User: A lysine in a loop, right after a proline, marks this site on late endosomal/lysosomal adaptor and MAPK and MTOR activator 5 from Synchytrium. The binder is an antibody Fv, numbered sequentially along each chain.

Target: MEKDLTSALDALANTPKVKGVIAVDSQGLPLGHRGSAEASASPLFESISSKATKIVSQISNGTGLDVLITVESDMQTLYIQRNTDVTIGIYKASQ

Starting antibody: VH: QVQLQESGAEVMKPGASVKISCKATGYISTDDYTEWMKQRPGGGLEYIGEIDLESGKTYYNEKFKGKATFTADTSSNTAYMQLSSLTSEDSAVYYCARWFSREQYWGQGTTLTVSS VL: DIELTQSPATLSVTPGDSVSLSCRASQSLYRQLHWYQQKSHEPPRLLIKYASELQSGIPSRFSGSGSGTDFTLSINSVETEDFGMYFCGQDHIGPPTFGGGTKLEIK

The two are predicted to dock like this:
Amino acid sequence: MEKDLTSALDALANTPKVKGVIAVDSQGLPLGHRGSAEASASPLFESISSKATKIVSQISNGTGLDVLITVESDMQTLYIQRNTDVTIGIYKASQ
Amino acid sequence: QVQLQESGAEVMKPGASVKISCKATGYISTDDYTEWMKQRPGGGLEYIGEIDLESGKTYYNEKFKGKATFTADTSSNTAYMQLSSLTSEDSAVYYCARWFSREQYWGQGTTLTVSS
Amino acid sequence: DIELTQSPATLSVTPGDSVSLSCRASQSLYRQLHWYQQKSHEPPRLLIKYASELQSGIPSRFSGSGSGTDFTLSINSVETEDFGMYFCGQDHIGPPTFGGGTKLEIK
């Protein structure tokens, strides 16, 4: 279980242009991180993910759709995706 | 405007090594990556890997680990790819490319011929 | 690695025709798919980035659509300069990969 998460984080971190990766549980606690991602940001990732899911569910009548949140800046693009129990954040260099 | 200039065509013998350069001119961000691609005659494109010119951080496609080595000279805005232990399978056109401000630019290509 | 399958392998058309080229991915790319044109003895040229965004300097007769696993490049009213090879490429997760290409040729 810990080994499966470790392998997933390593695979994501070994993607070109990925600067950092973080996994967060449903309570906002860090499950692991790589690169430029800091464990101290884990509550923010959970908060952003849960709030975005709430907004989308109001629009789509609450059906379980896959939601990808992107935050674009001049230097990096942040990708946030939630699976039932886990939120993944990926910091990727902007192109 | 951004331009990528690669070094000239090479004819090499099996077992040798070659170093291909890719120099960027024009407006360039310091956080840009130089990507390398291989195209065999009549074939599709293969991604070899990339280097962040500022940090020197590299990524290699597993297929090319041990074959390709990337270096960079930030003062000249030049990326290098060395191919080692050449075989006929390395005969191809090699391209460098860079993304800048959501646009992509390609070098003109370097033809490598490996023959006995 | 993510596989990209392009179809058809060859399209023969007359200038002025409108065409669509298909690219299918072995797993979801989100919108991380790009379209390239390559003419004989030239490097590839980016046409469409992120599935649907037009690269600067590319004519508006080119457009891209799709997300996930199914993507389409459309050319409205093909011009003589449009003949050549077209590749899709992805840079989502793992190493970037390219499709095998579609040849657009004059009928």

How do they meet?

Advisor: The structures are predictions, and every binding verdict is computed from them rather than measured. That lysine, target Lys17, forms salt bridges with heavy Glu35 and Glu50 and lies against heavy Tyr33. Heavy Tyr59 covers target Asn14, Thr15 and Pro16. Light Tyr30 rests on target Leu68 and Thr70, light Arg31 pairs with target Glu72, and both chains reach target Gln95.

User: Classify phenylalanine in place of light His92, in CDR-L3: affinity-enhancing, affinity-reducing or neutral?

Advisor: Affinity-enhancing, by prediction. The histidine only grazes target Thr15 and Lys92. Phenylalanine packs against target Tyr79 and makes a backbone hydrogen bond to target Lys92. A nonpolar ring probably suits that aromatic strand residue better. This mutant becomes the current lead.

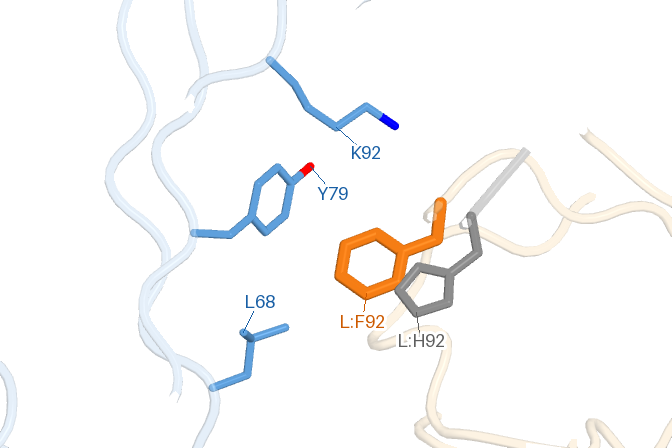
Phenylalanine in place of light His92 near target Leu68, Tyr79 and Lys92, with the old side chain gray, the new orange and the target blue. The close-ups each come from a single predicted structure, whose polar contacts are dashed; some don't hold up in repeat predictions, and the text doesn't count them.

User: Claim: with aspartate in place of heavy Tyr33, methionine in place of heavy Tyr59 and histidine in place of heavy Trp99, the mutant and the current lead bind about equally. True or false?

Advisor: False; predicted binding is far worse, and no reliable pose emerges. Each heavy CDR gives up a large aromatic contact: Tyr33 on target Lys17, Tyr59 on target Asn14 through Pro16, and Trp99 on target Gln95. Their separate costs are unknown.

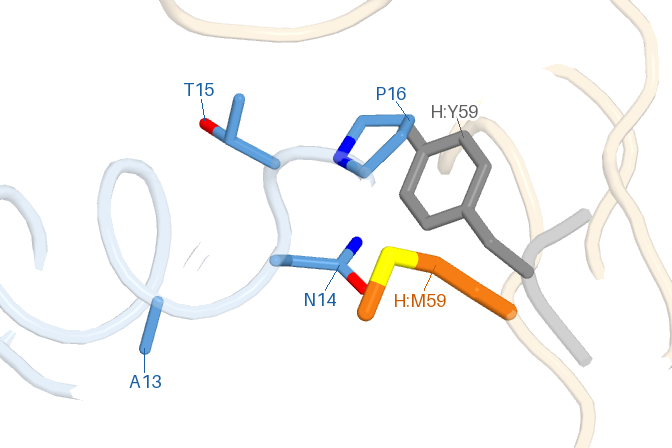
Methionine in place of heavy Tyr59, with target Ala13 through Pro16.

User: How does alanine in place of heavy Tyr59, glycine in place of light Asp91 and glutamate in place of light Pro96 stack up against the current lead?

Advisor: Far behind in modelled binding, with no dependable placement. Heavy Tyr59 and light Pro96 both touch target Pro16, while light Asp91 hydrogen-bonds to target Lys92 and Gln95. Stripping the nonpolar cover from that proline may contribute.

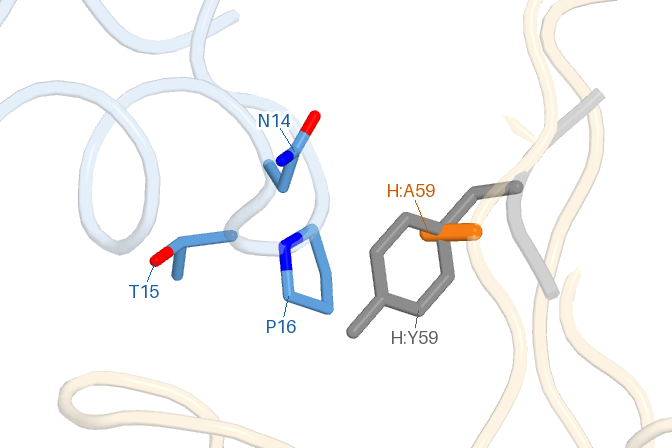
Alanine in place of heavy Tyr59, with target Asn14, Thr15 and Pro16.

User: How would you classify aspartate in place of heavy Tyr59, phenylalanine in place of light Tyr30 and proline in place of light Gly94?

Advisor: Strongly affinity-reducing in the prediction, and the pose is uncertain. The heavy ring over target Pro16 goes, and light Tyr30, on target Leu68, Thr70 and Tyr79, loses its hydroxyl. Light Gly94 makes a backbone hydrogen bond to target Thr15, which a rigid proline could disturb.

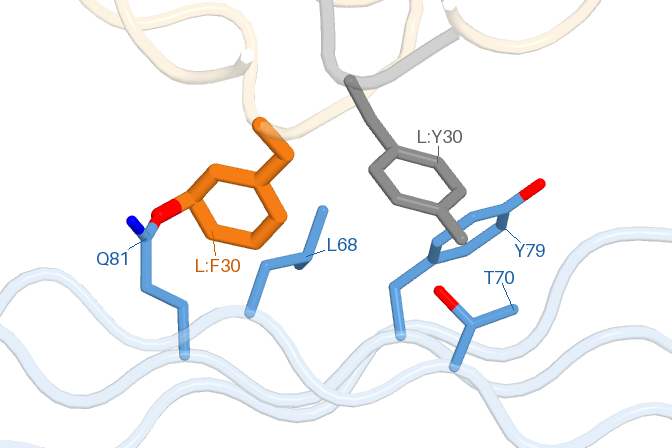
Phenylalanine in place of light Tyr30, with target Leu68, Thr70, Tyr79 and Gln81.

User: In the light chain, take aspartate in place of Phe92, threonine in place of Ile93 and aspartate in place of Gly94. Is binding about equal to the current lead's?

Advisor: No, it is computed to be far weaker, without a credible pose. Light Phe92 lies against target Tyr79, and light Ile93 against target Leu12 and Ile90. Charged and polar groups probably fit this greasy patch poorly.

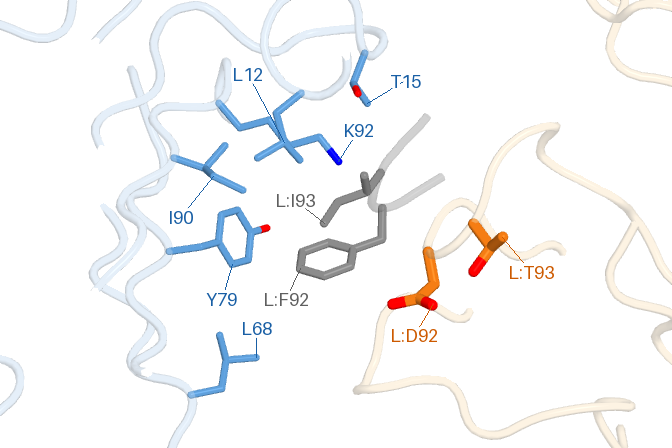
Aspartate and threonine in place of light Phe92 and Ile93, with target Leu12, Tyr79 and Ile90.

User: Where does histidine in place of heavy Tyr59, leucine in place of heavy Trp99 and tyrosine in place of light Ile93 stand?

Advisor: Behind the current lead in predicted affinity. The histidine keeps target Pro16 and hydrogen-bonds to the target Asn14 backbone, but the leucine loses target Gln95. The new tyrosine keeps target Leu12 and trades target Ile90 for a hydrogen bond to target Gln81. The pose shifts and light Asp91 loses its bond to target Gln95, so the new bonds apparently fail to compensate.

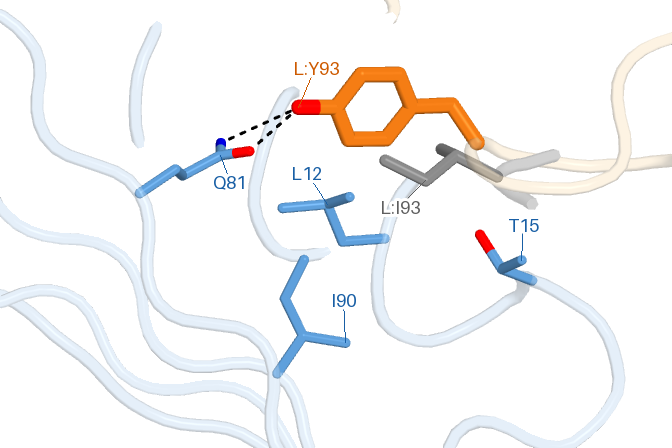
Tyrosine in place of light Ile93, with target Leu12, Thr15, Gln81 and Ile90.

User: Which class fits arginine in place of heavy Tyr33, tryptophan in place of light Tyr30 and leucine in place of light Ile93?

Advisor: Affinity-reducing by a wide computed margin, with no trustworthy pose. Heavy Tyr33, in CDR-H1, contacts target Lys17 and Lys19, which could repel an arginine. The light mutations also reshape the surfaces facing target Leu68 and Leu12, so the cause stays open.

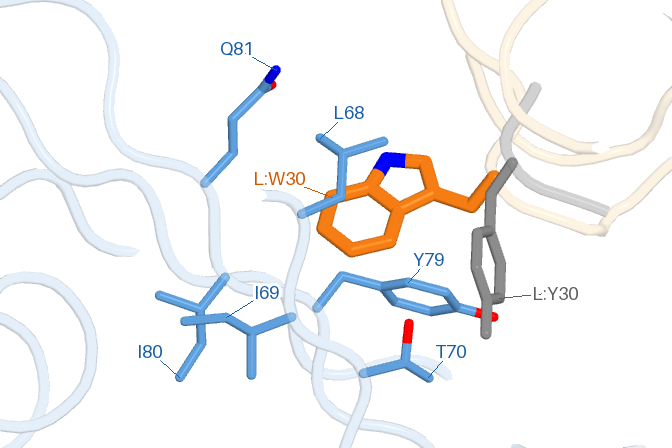
Tryptophan in place of light Tyr30, with target Leu68, Thr70, Tyr79 and Gln81.

User: True or false: in the heavy chain, asparagine in place of Asp32, arginine in place of Lys57 and threonine in place of Trp99 leave binding about the same.

Advisor: False; the mutant is predicted to bind better and becomes the current lead. Heavy position 32 makes no lasting contact either way. The CDR-H2 arginine brushes target Ala13, Asn14 and Val18, where lysine brushes only Val18, and threonine still meets target Gln95. Heavy Arg102 gains a salt bridge to target Glu72, and heavy Glu50 a hydrogen bond to the target Lys17 backbone. These may outweigh losses such as heavy Tyr33's bond to target Lys19, but no single mutation can be credited.

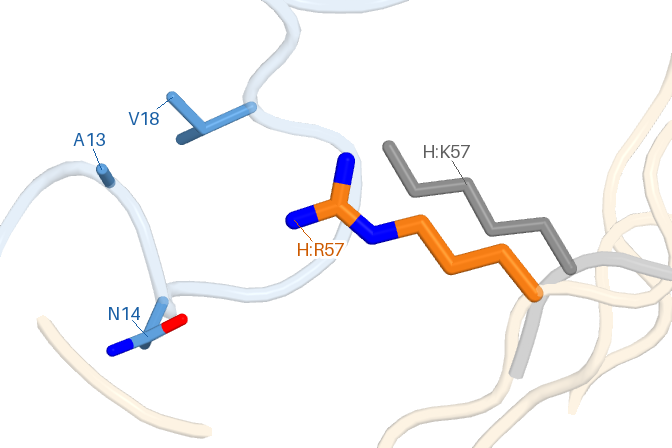
Arginine in place of heavy Lys57, with target Ala13, Asn14 and Val18.

User: How does lysine in place of heavy Arg102, valine in place of light Phe92 and arginine in place of light Gly94 compare?

Advisor: It trails the current lead badly in predicted binding, and its placement is unresolved. Lysine retains the charge that pairs with target Glu72, but valine offers less surface to target Leu68 and Tyr79. Arginine may also crowd target Thr15 and Pro16, which the glycine just skims.

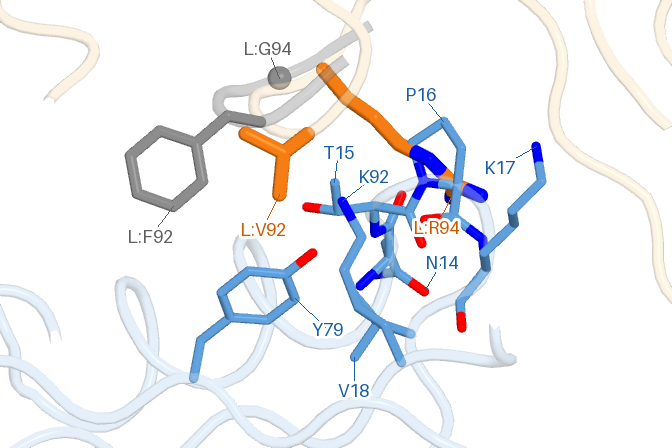
Valine and arginine in place of light Phe92 and Gly94, overlaid on the earlier pose, with target Asn14 through Val18 and Tyr79.

User: Classify isoleucine in place of light Phe92, alone.

Advisor: Affinity-reducing, as modelled. Phenylalanine spans target Leu68 and Tyr79, whereas isoleucine reaches only Tyr79. Light Glu53 also ends up near the like charge of target Glu72. Being hydrophobic seems insufficient here; the ring's breadth probably matters.

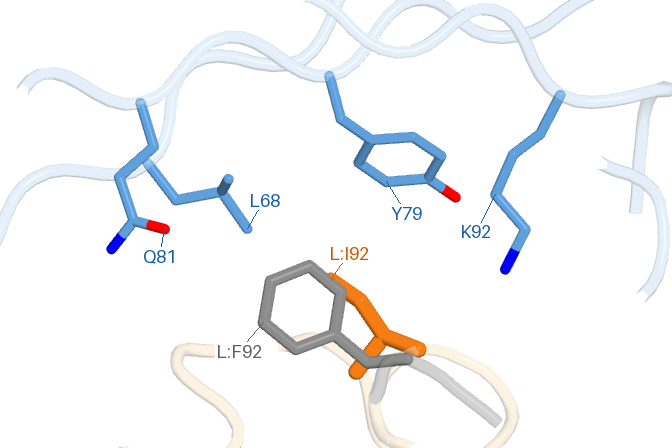
Isoleucine in place of light Phe92, with target Leu68, Tyr79, Gln81 and Lys92.

User: Claim: phenylalanine in place of both heavy Tyr59 and light Tyr50, with arginine in place of light Gly94, matches the current lead. True?

Advisor: False; expected binding is much worse, with no convincing pose. Both rings survive without their hydroxyls, and light Tyr50 only grazes target Glu72 and Gln95 anyway. The bulky arginine beside target Thr15 and Pro16 is a plausible cause, though it is not tested alone.

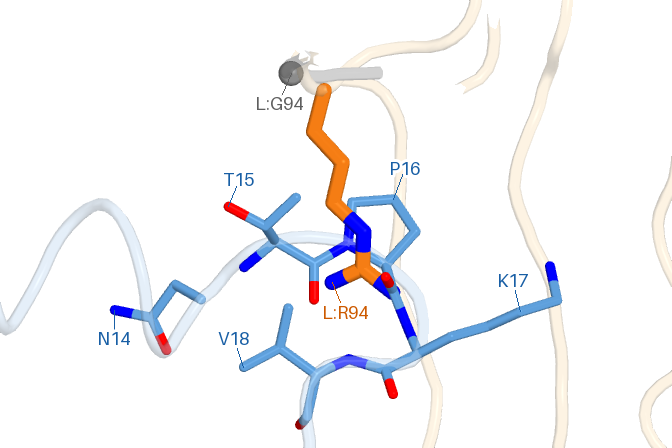
Arginine in place of light Gly94, overlaid on the earlier pose, with target Asn14 through Val18.

User: How does tryptophan in place of heavy Arg57 stack up?

Advisor: Behind the current lead in computed affinity. Arginine lightly touches target Ala13, Asn14 and Val18, while tryptophan finds no stable contact. Despite some gains elsewhere, the heavy Arg102 salt bridge to target Glu72 and the light Tyr30 hydrogen bond to target Asp66 disappear. A long, flexible hydrogen-bond donor may suit this helix end and loop better than a rigid ring.

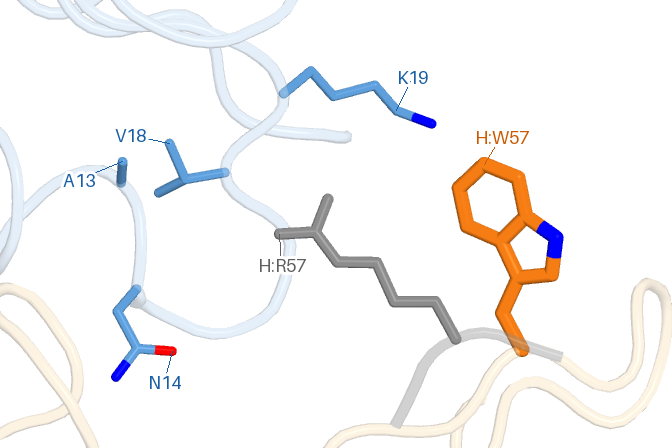
Tryptophan in place of heavy Arg57, with target Ala13, Asn14, Val18 and Lys19.

User: What class is leucine in place of both heavy Glu35 and light Phe92, with serine in place of light Pro95?

Advisor: Sharply affinity-reducing by prediction, and no pose is well supported. Target Lys17 loses its salt bridge to heavy Glu35, which could be costly for an enclosed charge. The ring on target Leu68 and Tyr79 also goes, as does the proline skimming target Pro16.

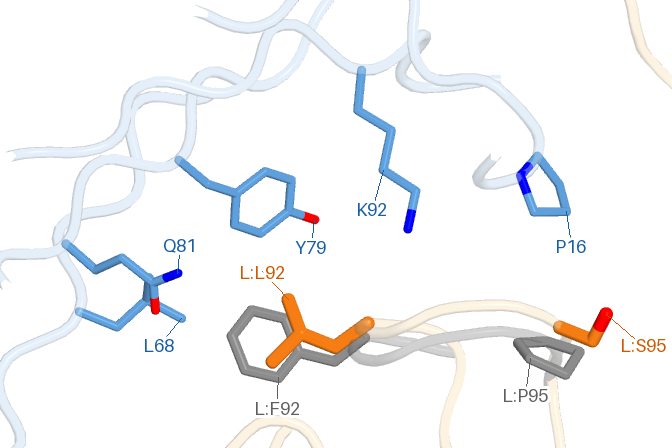
Leucine and serine in place of light Phe92 and Pro95, with target Pro16, Leu68 and Tyr79.

User: Valine in place of heavy Asp31, threonine in place of heavy Arg102 and methionine in place of light Phe92 bind about as well as the current lead. True or false?

Advisor: False; modelled binding is worse. Valine loses a faint contact with target Met75, and threonine cannot keep the salt bridge to target Glu72. Methionine leaves target Leu68 and Tyr79 for Leu12 and Thr15. The pose moves, drawing light Tyr30 off target Asp66, perhaps because anchors on both chains are gone.

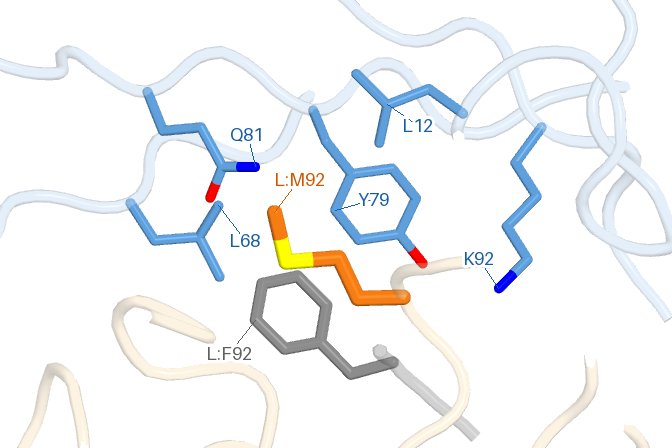
Methionine in place of light Phe92, with target Leu12, Leu68 and Tyr79.

User: Where does aspartate in place of heavy Ser29, lysine in place of heavy Ser101 and asparagine in place of light Asp91 land?

Advisor: Ahead in predicted binding, so it becomes the current lead. Neither serine has a lasting contact; the aspartate now brushes target Met75 and the lysine target Asp74. Asparagine keeps the backbone bond to target Lys92 and adds a hydrogen bond to target Gln95. Heavy Asp31 also gains a salt bridge to target Lys19. Better charge matching may help, though the mutations act together.

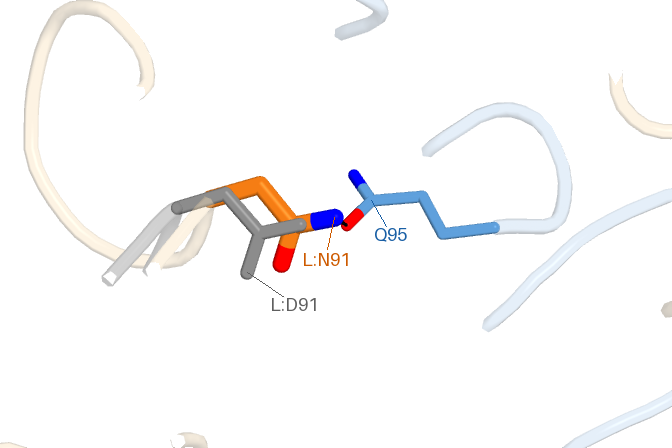
Asparagine in place of light Asp91, with target Gln95.

User: Classify arginine in place of heavy Glu103, asparagine in place of light Arg31 and histidine in place of light Tyr50.

Advisor: Predicted to be affinity-enhancing, and it takes over as the current lead. Heavy position 103 and light position 31 hold no steady contact before or after. The CDR-L2 histidine keeps tyrosine's hydrogen bond to target Glu72 but loses the packing. Light Lys49 and Asn91 gain backbone-mediated hydrogen bonds to target Gln95. Contacts at the mutated positions do not explain the improvement.

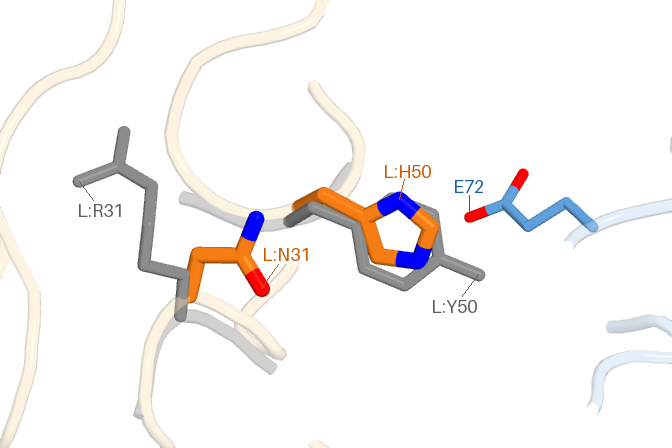
Histidine and asparagine in place of light Tyr50 and Arg31, with target Glu72.

User: Is binding about equal with arginine in place of heavy Tyr59, methionine in place of heavy Arg102 and phenylalanine in place of light Tyr30?

Advisor: No, it is computed to be far worse. The new arginine bonds to the backbone of target Ala13, Thr15 and Val18, but leaves Pro16, and heavy Arg57 loses its own bonds to target Ala13 and Val18. Methionine forfeits salt bridges to target Glu72 and Asp74. Phenylalanine still packs but cannot hydrogen-bond to target Asp66 and Gln81. Together these losses plausibly explain the drop.

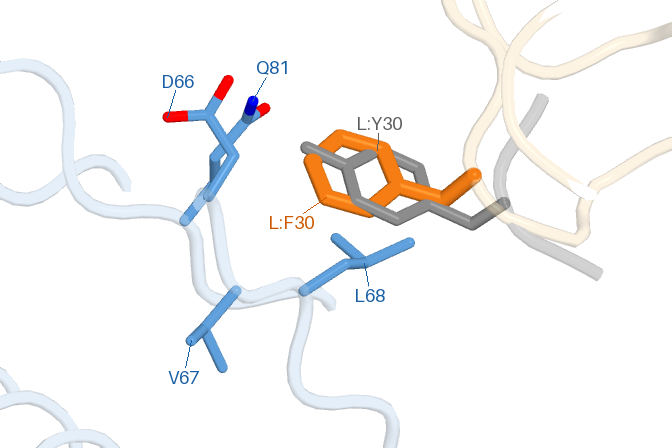
Phenylalanine in place of light Tyr30, with target Asp66, Val67, Leu68 and Gln81.

User: How does arginine in place of both heavy Tyr33 and light Tyr30, with histidine in place of light Gly94, compare?

Advisor: Far behind the current lead in predicted affinity, with no settled pose. The rings on target Lys17 and Ala93 and on target Asp66 through Leu68 both go. Positive charge near target Lys17 and added bulk near target Pro16 may compound that.

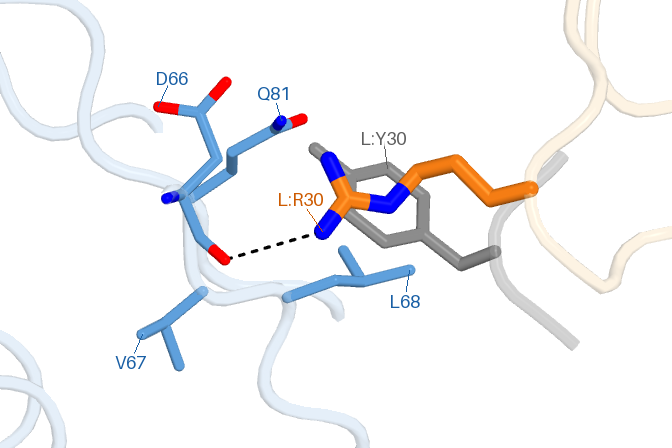
Arginine in place of light Tyr30, with target Asp66, Val67, Leu68 and Gln81.

User: Which design is best overall, and what does this target want?

Advisor: The current lead, which has a confidently modelled interface and is predicted to bind far better than the start. It carries heavy Asp29, Asn32, Arg57, Thr99, Lys101 and Arg103, and light Asn31, His50, Asn91 and Phe92.

Its sequence: VH: QVQLQESGAEVMKPGASVKISCKATGYIDTDNYTEWMKQRPGGGLEYIGEIDLESGRTYYNEKFKGKATFTADTSSNTAYMQLSSLTSEDSAVYYCARTFKRRQYWGQGTTLTVSS VL: DIELTQSPATLSVTPGDSVSLSCRASQSLYNQLHWYQQKSHEPPRLLIKHASELQSGIPSRFSGSGSGTDFTLSINSVETEDFGMYFCGQNFIGPPTFGGGTKLEIK

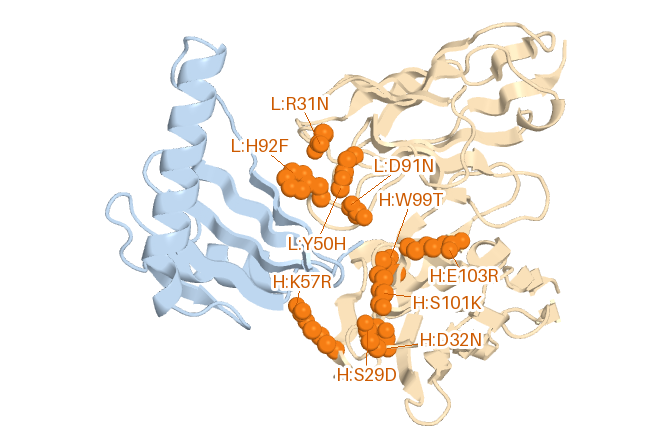
The final complex, target pale blue and binder pale orange, with side chains that differ from the start as orange spheres.

The predictions favor acids at heavy 35 and 50 around target Lys17, and at heavy 31 for target Lys19. They favor tyrosines at heavy 33 and 59 over the loop holding target Pro16 and Lys17, arginine at heavy 57 for the nearby backbone, and arginine at heavy 102 for target Glu72 and Asp74. In the light chain, they favor phenylalanine at 92 across target Leu68 and Tyr79, tyrosine at 30 for target Asp66 and Gln81, and hydrogen-bonding residues at 50 and 91 for target Glu72 and Gln95.

Single mutations argue against histidine or isoleucine at light 92 and tryptophan at heavy 57. Replacing heavy Tyr33, Tyr59 or Arg102, or light Tyr30 or Gly94, always accompanies weaker predicted binding, but only in combinations, so those warnings are less certain.